The starting design is a nanobody of 112 residues, modelled against a bacterial DUF1330 domain-containing protein.

Target sequence: MSAFLIFHGTIIDADKFSEYAQAVPATLSPFDGSITLRGKADSVLCGKHQHAIIASLRFPDLQSAHGWYHSPAYQALIPKRDQAADFTVISYEALD

Starting nanobody: EVQLVESGGGLVQAGGSLRLSCVASGITLNEYEHAWYRQPPGNERDWVATIDRDRTYYADSVKGRFTVSRDNAKNTLYLQMNSLEPEDTATYYCWDLFADIWGQGTLVTVSS

Computed backbone of the complex, before any changes:
Amino acid sequence: MSAFLIFHGTIIDADKFSEYAQAVPATLSPFDGSITLRGKADSVLCGKHQHAIIASLRFPDLQSAHGWYHSPAYQALIPKRDQAADFTVISYEALD
Amino acid sequence: EVQLVESGGGLVQAGGSLRLSCVASGITLNEYEHAWYRQPPGNERDWVATIDRDRTYYADSVKGRFTVSRDNAKNTLYLQMNSLEPEDTATYYCWDLFADIWGQGTLVTVSS
């Protein structure tokens, strides 16, 4: 079963966010991860949602997804990430 | 056709107050993330404050002194700046996430 992570975020500091985002792709390769979607919220059509951006990251399985998230390379980026944006991150098993 | 126009800058003495305005056209501010940035003379651009729907965020250097808000009827974003210090001297810019567009800026000079 493949897996994906959804990052729902609000950009706080766009310049620091750009620095963070540029560094992320290099951390994904060892885990066969890729960014599959990025978006800006246009409007909430139903319900409540507080974040302005979304990113979807796909992995071969949940083990790879969690391995990436907890890897030393990605964890080193989290201080900049947390200065740059307010994220909610959820891992999912794909129901292909 | 999307524009952000800042105004309200000027010369003020330390301890004073100013209110900056950012008027938007071509977009509706209440639906999108918007922010204030500043560029001190000869320095890099710094983040100041962000408003995202109902939530506000501030740089540590301005917390308690600056307030970001908007008036949906006027499609205008505000930055209320109180207790101004010489270190607040900068050109202030308004930013819109959705269009990824900046205004031309308004200069604030705080004299000691």
């Amino acid at each position: 079963m493949s897996a994906f992570l959804i990052f729902h975020g609000t950009i706080i500091d766009a310049d620091k966010f750009s620095e963070y985002a540029q560094a992320v792709p290099a951390t994904l390769s060892p885990f066969d991860g890729s960014i599959t979607l990025r978006g800006k919220a246009d409007s909430v059509l139903c319900g409540k949602h507080q974040h302005a951006i979304i990113a979807s990251l796909r992995f071969p399985d949940l083990q790879s997804a969690h391995g990436w998230y907890h890897s030393p390379a990605y964890q080193a980026l989290i201080p900049k990430r947390d200065q740059a944006a307010d994220f909610t991150v959820i891992s999912y098993e794909a129901l292909d | 056709e999307v524009q952000l126009v800042e105004s309200g800058g000027g010369l003020v003495q330390a301890g004073g107050s100013l209110r900056l305005s950012c008027v938007a056209s071509g977009i509706t501010l209440n639906e999108y993330e918007h922010a204030w940035y500043r560029q001190p003379p000869g320095n890099e651009r710094d983040w100041v404050a962000t408003i995202d729907r109902d939530r506000t965020y501030y740089a540590d250097s301005v917390k308690g002194r600056f307030t970001v808000s908007r008036d949906n009827a006027k499609n205008t974003l505000y930055l209320q700046m109180n207790s101004l210090e010489p270190e607040d001297t900068a050109t202030y810019y308004c930013w819109d996430l959705f269009a990824d567009i900046w205004g031309q800026g308004t200069l604030v000079t705080v004299s000691s």

Residues are numbered sequentially along each chain, not by an antibody scheme, and those not marked as the target's belong to the binder. All structures are computed, and each effect reflects how a modelled interface is rated rather than a measurement.

The nanobody sits across target residues T10 to D15, using both its loops and its framework. E33 in CDR1 hydrogen-bonds to the backbone of target I11, W47 and T50 to that of target I12, and Y37 to that of target A14. R45 forms a salt bridge with target D15. In CDR2, D52 and R55 hydrogen-bond to target T10, while R55 and Y57 reach target D86. In CDR3, W95 rests on target A14, and the backbones of L97 and F98 bond to target K40. This design is the current lead until a mutant surpasses it.

The R53M/W95Y change is predicted to hurt binding. R53 in CDR2 only grazes target H49, whereas W95 lays a broad ring against target A14, which tyrosine may cover less well. The mutant cannot be placed reliably on the target, so that explanation is tentative, and neither swap is kept.

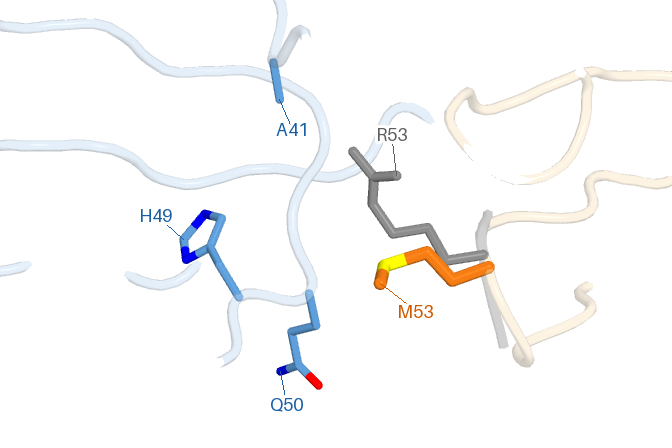
R53M near target A41, H49 and Q50, with the mutant laid onto the earlier pose, the old side chain gray, the new one orange and the target blue. The close-ups each come from a single predicted structure, whose polar contacts are dashed; some don't hold up in repeat predictions, and the text doesn't count them.

Y32F/L97T/F98V leaves the binder's predicted hold looser than the current lead's. Y32 in CDR1 has little contact, but L97 packs against target I53, and F98 against target K40 and D42. Shorter, beta-branched residues could lose that packing and disturb the backbone bonds to target K40. No dependable pose emerges to check this, and the swaps are dropped.

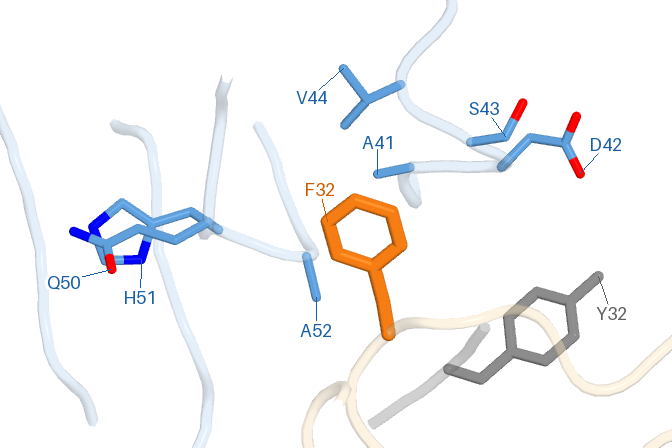
Y32F beside target A41 to V44 and Q50 to A52.

Mutant E31F/R55D has lower predicted affinity than the current lead. E31 in CDR1 merely brushes target D42. R55 engages target T10 and Q50 and pairs with target D86, so aspartate would put a negative charge near another. Repulsion is plausible, although the mutant's position is unresolved. Both swaps are set aside.

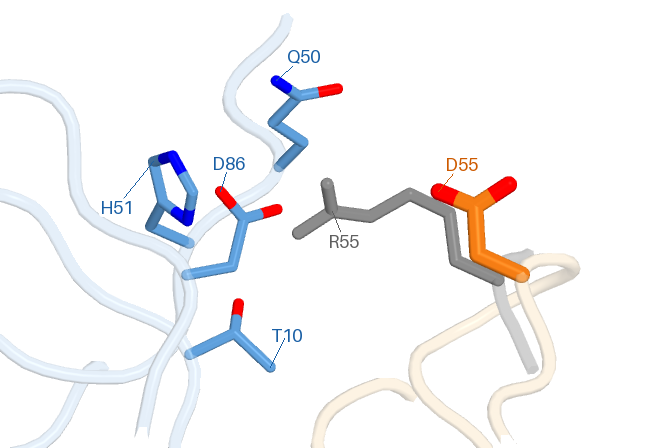
R55D, laid onto the earlier pose, with target T10, Q50, H51 and D86.

Following Y57T/L97Y/D100Y, predicted binding is reduced. Threonine removes the ring that covers target T10 and I12, and tyrosine adds bulk where L97 meets target I53. D100 in CDR3 has only marginal contact with target K40. With no trustworthy model of this complex, the loss cannot be assigned, and the lead stands.

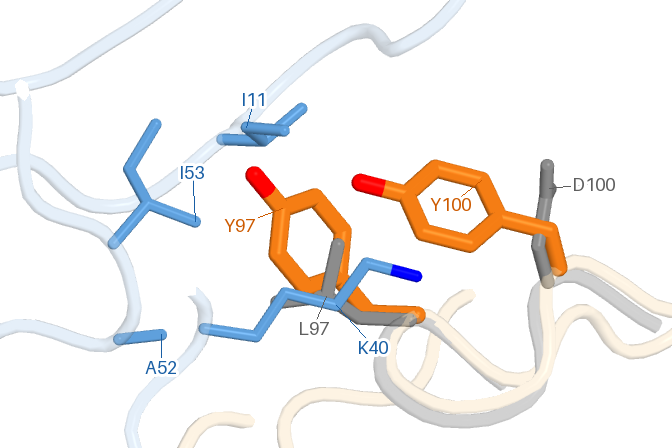
L97Y and D100Y, laid onto the earlier pose, near target I11, K40, A52 and I53.

The E33L/T50M/D52E change is expected to weaken binding. All three positions hydrogen-bond to the stretch from target T10 to I12. Leucine and methionine side chains cannot replace such bonds, and glutamate pushes the acid at 52 farther out. Losing this polar fit is a reasonable guess, given that the mutant finds no settled pose. None is retained.

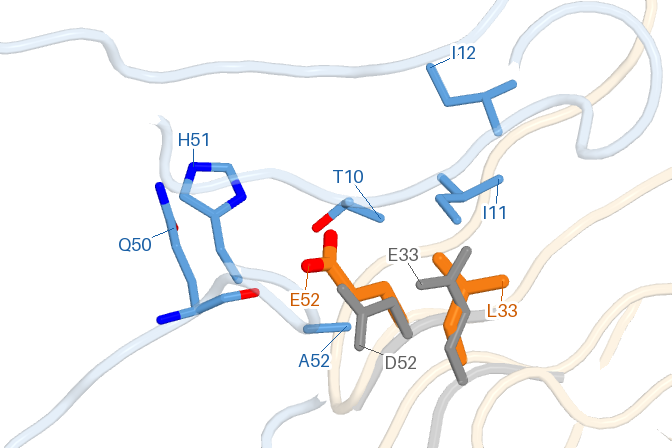
E33L and D52E, laid onto the earlier pose, facing target T10 to I12 and Q50 to A52.

E33M/D100T loosens the predicted hold on the target. D100 is peripheral, while E33 packs on target T10, I11 and A52 and bonds to the backbone of I11. Methionine offers similar length without the polar tip, which may matter here. The placement is again uncertain, and the starting design remains the lead.

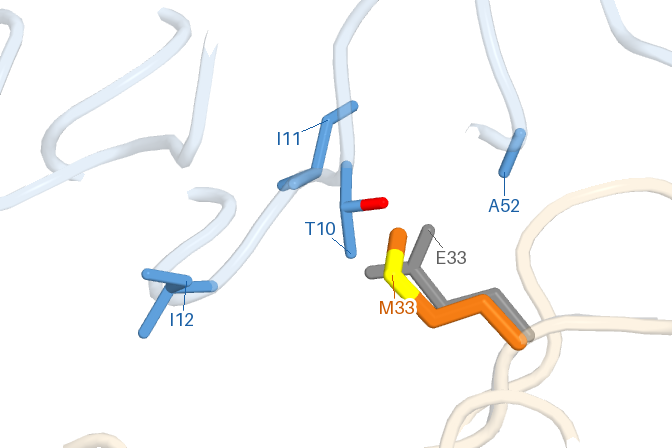
E33M, laid onto the earlier pose, against target T10 to I12 and A52.

Mutant E31K/D52H has higher predicted affinity than the current lead. Lysine turns a glancing contact with target D42 into packing, a backbone hydrogen bond and a salt bridge. H52 gives up the aspartate's bond to target T10 but packs on both T10 and target H51. Elsewhere, Y32 bonds to the backbone of target A41, Y37 bonds to target D13 and T50 packs on target I12, while CDR3 loses some packing. Removing two acids near an acidic surface may help, though their shares cannot be separated. Both swaps carry forward.

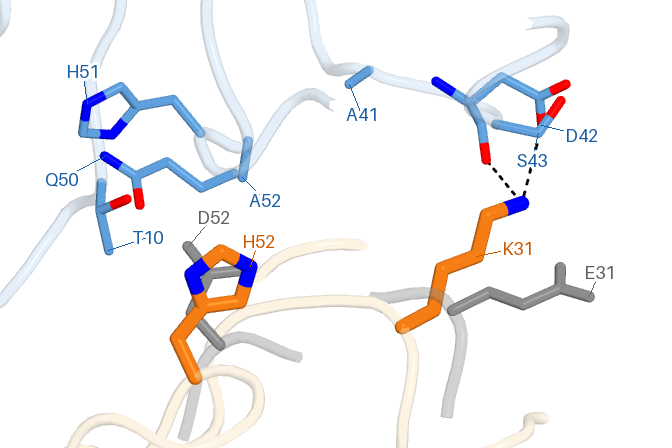
D52H and E31K with target T10, A41 to S43 and Q50 to A52.

Following R53L/Y57F, predicted binding is enhanced. In the current lead, R53 bonds to the backbone of target H49, and leucine trades this for packing on target Q50. Y57 no longer bonds to target D86, so its hydroxyl appears dispensable, and phenylalanine keeps the ring on target I12. Nonpolar contact seems to suit this part of CDR2. The mutant becomes the lead.

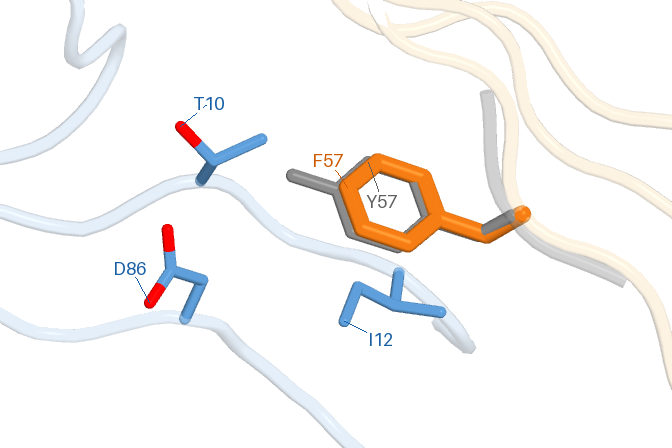
Y57F among target T10, I12 and D86.

The L97E/F98Y change is predicted to hurt binding. E97 packs against target K40 and forms a salt bridge with it, but the backbone bond made by L97 disappears, as does the packing of Y32 on target A41. Y98 keeps its own backbone bond to target K40. An exposed charge pair may be poor compensation for a well-seated loop. The lead is unchanged.

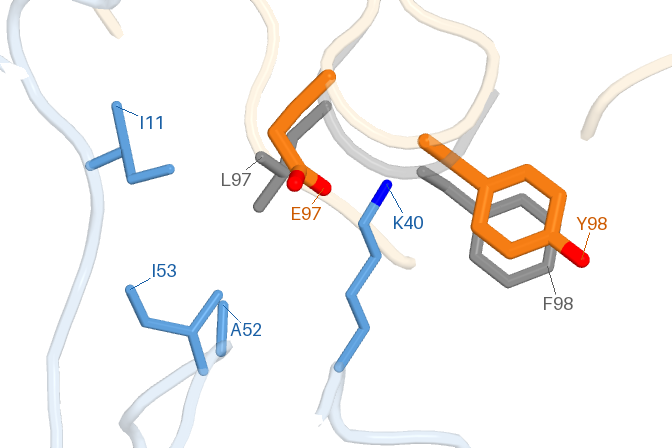
L97E and F98Y near target I11, K40, A52 and I53.

E33S/F98Y tightens the predicted hold relative to the current lead. Serine preserves the bond to the backbone of target I11 while shedding the glutamate's charge and packing. Y98 bonds to target K40 through its backbone, just as F98 does. Y32 loses its bond to target A41, and H52 its packing on target H51, so added contacts do not explain the gain. A small, neutral partner may simply fit better at 33. Both swaps join the lead.

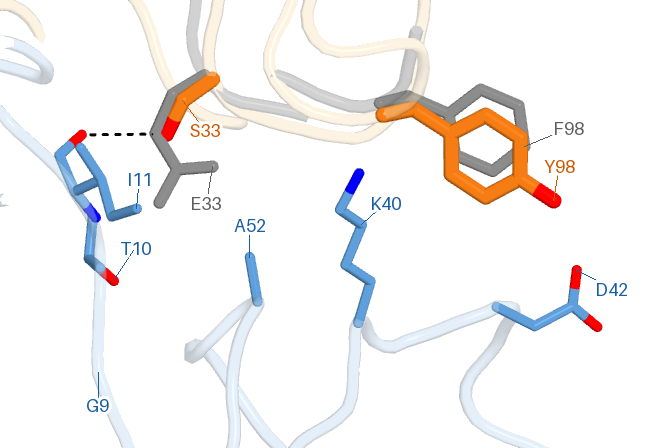
E33S and F98Y with target G9 to I11, K40, D42 and A52.

Mutant Y32F/S33Q/H52D has far lower predicted affinity than the current lead. F32 spreads onto target S43, V44 and H51, and Q33 adds packing on target T10, I11 and A52, so the mutant is not short of contacts. However, D52 exchanges the histidine's contacts with target A52 and the backbone of Q50 for a bond to target T10, and Y37 loses target D13. The returning acid or crowding at 33 could be responsible. All three swaps are discarded.

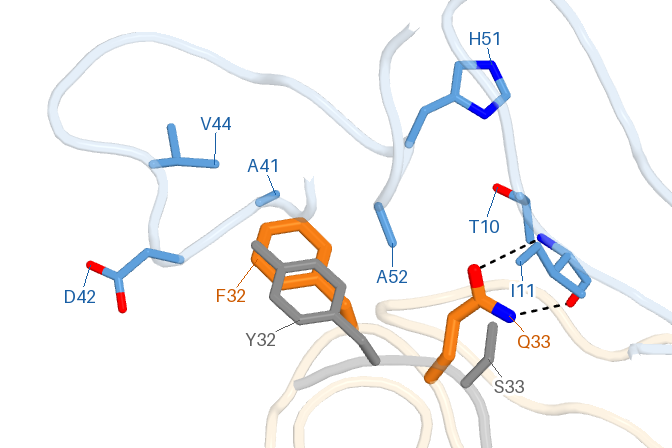
Y32F and S33Q near target T10, I11, A41, D42, V44, H51 and A52.

Following T50W/Y98D, predicted binding is reduced. The nanobody also shifts to a different pose, with W50 on target H70, S71 and P72, and D98 just reaching target Q63. T50 normally packs on target I12 and bonds to its backbone, a snug arrangement that probably has no room for tryptophan. The change in CDR3 may contribute too, and neither swap stays.

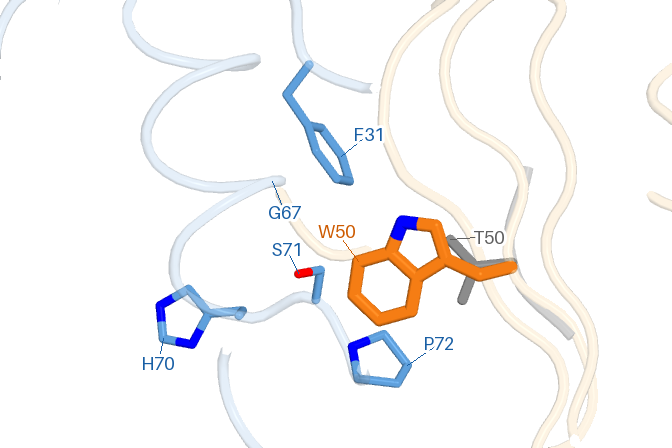
T50W near target F31, G67 and H70 to P72, with the old binder laid onto the new pose.

The L53I/R55K/F57A change is expected to weaken binding. Isoleucine still packs on target Q50, but lysine loses the arginine's salt bridge to target D86, and alanine hardly reaches target I12. H52 gains a bond to target T10 while leaving target A52, and L97 comes off target I11. The missing ring is a plausible cause, since Y57T also belongs to a weaker mutant. The current lead holds.

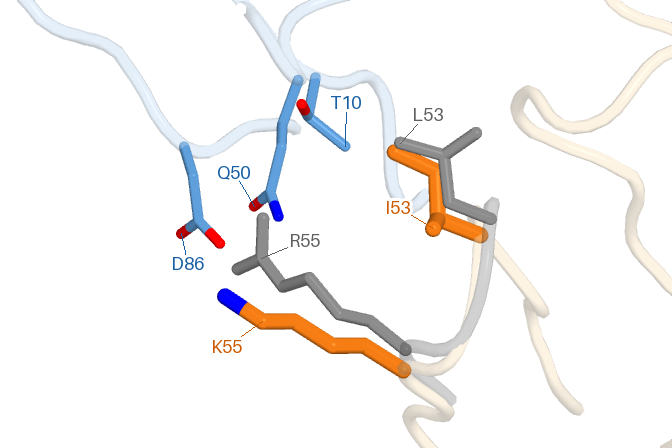
R55K and L53I beside target T10, Q50 and D86.

K31E/Y32F/L53G leaves the predicted hold about as it was. K31 has only a fleeting contact with target D42 in this lead, and glutamate has no lasting one. F32 packs on target A41 and A52 as tyrosine does. Glycine gives up target Q50, while R55 adds packing on target T10. Unless the effects cancel, the charge at 31, the hydroxyl at 32 and the side chain at 53 matter little here. The swaps are not adopted.

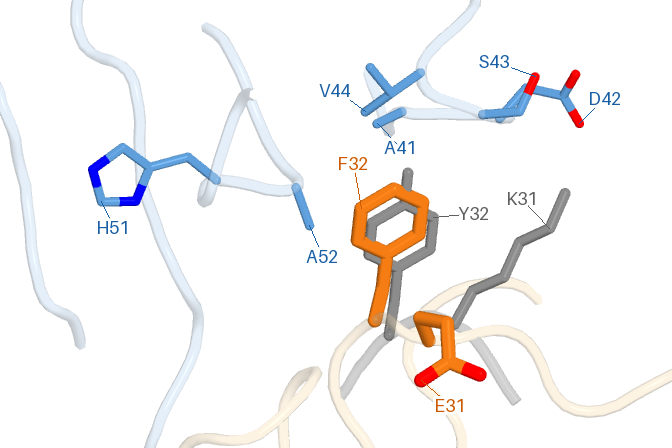
Y32F and K31E near target A41 to V44, H51 and A52.

Mutant K31S/R55S/Y98F has higher predicted affinity than the current lead. Neither serine makes a steady contact, so the salt bridge to target D86 is gone, and the restored F98 only skims target K40 where Y98 had a backbone bond. Meanwhile, S33 gains packing on target I11, H52 bonds to target T10 and leaves target A52, and L97 moves from target I11 to K40. Trimming long, flexible side chains may let the central residues settle, but the contacts give no clear explanation. All three swaps carry forward.

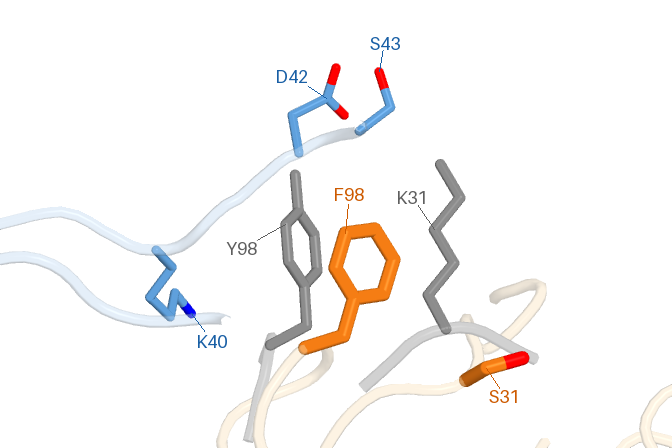
Y98F and K31S with target K40, D42 and S43.

Following H52D/L53G, predicted binding is sharply reduced. Aspartate still packs on target T10 but loses the histidine's hydrogen bonds to that residue and to the backbone of target Q50. Glycine also leaves target Q50, and S33 loses packing on target I11, although F98 regains its backbone bond to target K40. Because L53G appears earlier in a neutral mutant and H52D in another large drop, H52D is the likelier cause. Neither is kept.

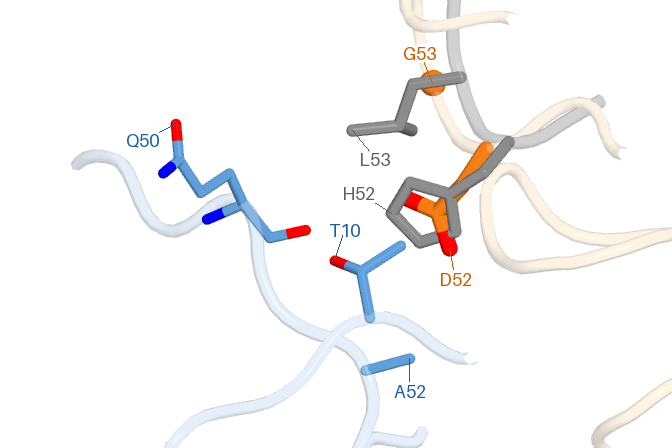
H52D and L53G facing target T10, Q50 and A52.

The H52K/F98L change is predicted to hurt binding severely. F98 has little contact to lose, whereas H52 links target T10 and Q50. A flexible lysine probably cannot reproduce the compact ring's hydrogen-bonding geometry, suggesting that avoiding an acid at 52 is not enough. No reliable pose is available to confirm this, and the lead stays.

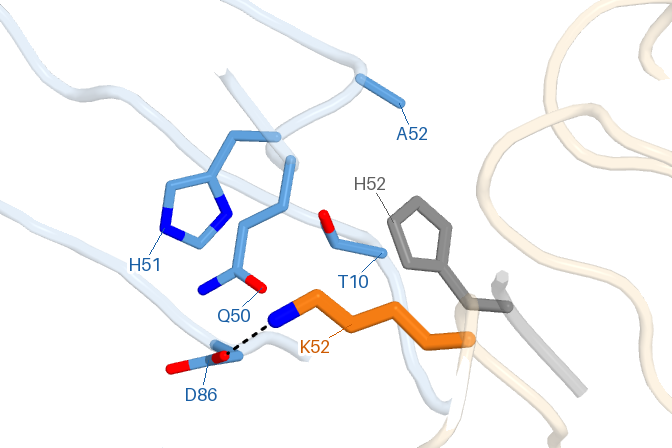
H52K near target T10, Q50 to A52 and D86.

Y32M/D100E leaves the predicted hold much looser than the current lead's. Methionine still packs on target A41 and A52, and E100 gains a salt bridge with target K40. The backbone bond to target K40 passes from L97 to F98, and both S33 and W95 lose packing on target I11. Either losing the ring at 32 or drawing CDR3 toward the lysine could unseat these contacts. Both swaps are dropped.

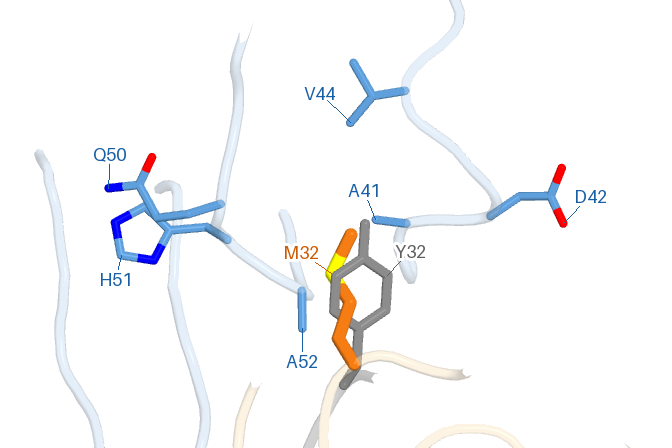
Y32M beside target A41, D42, V44 and Q50 to A52.

The best design overall is the lead produced by K31S/R55S/Y98F, which differs from the start by E31S/E33S/D52H/R53L/R55S/Y57F. Its predicted binding is far better than the starting design's, and its interface is modelled with confidence.

Final nanobody: EVQLVESGGGLVQAGGSLRLSCVASGITLNSYSHAWYRQPPGNERDWVATIHLDSTFYADSVKGRFTVSRDNAKNTLYLQMNSLEPEDTATYYCWDLFADIWGQGTLVTVSS

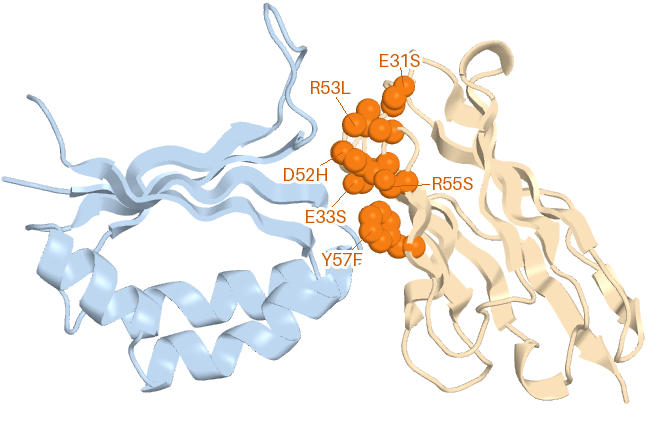
The whole final complex, with the target pale blue, the binder pale orange and the side chains that differ from the start as orange spheres.

The predictions favor a binder that follows target T10 to D15 closely and satisfies its backbone. S33 and T50 supply small polar side chains for target I11 and I12, while W47, F57 and W95 cover target I11 to A14 with aromatic rings. Y37 bonds to target D13 and A14, and R45 pairs with target D15, though these two and W47 are never varied. Histidine is the preferred residue at 52, spanning target T10 and Q50. On the flanks, the models favor an aromatic residue at 32 against target A41 and A52, and leucine at 97 against target K40 and I53. Positions 31 and 55 can be small and neutral, and the packing of L53 on target Q50 appears optional.

Since every mutant combines swaps, these preferences remain inferences. The predictions argue against long side chains at 33, bulk at 50, acids or lysine at 52, and removing the rings at 32, 57 or 95. They also give little reason to chase peripheral salt bridges: both mutants that add one to target K40 fare worse, and the best design does without those to target D42 and D86.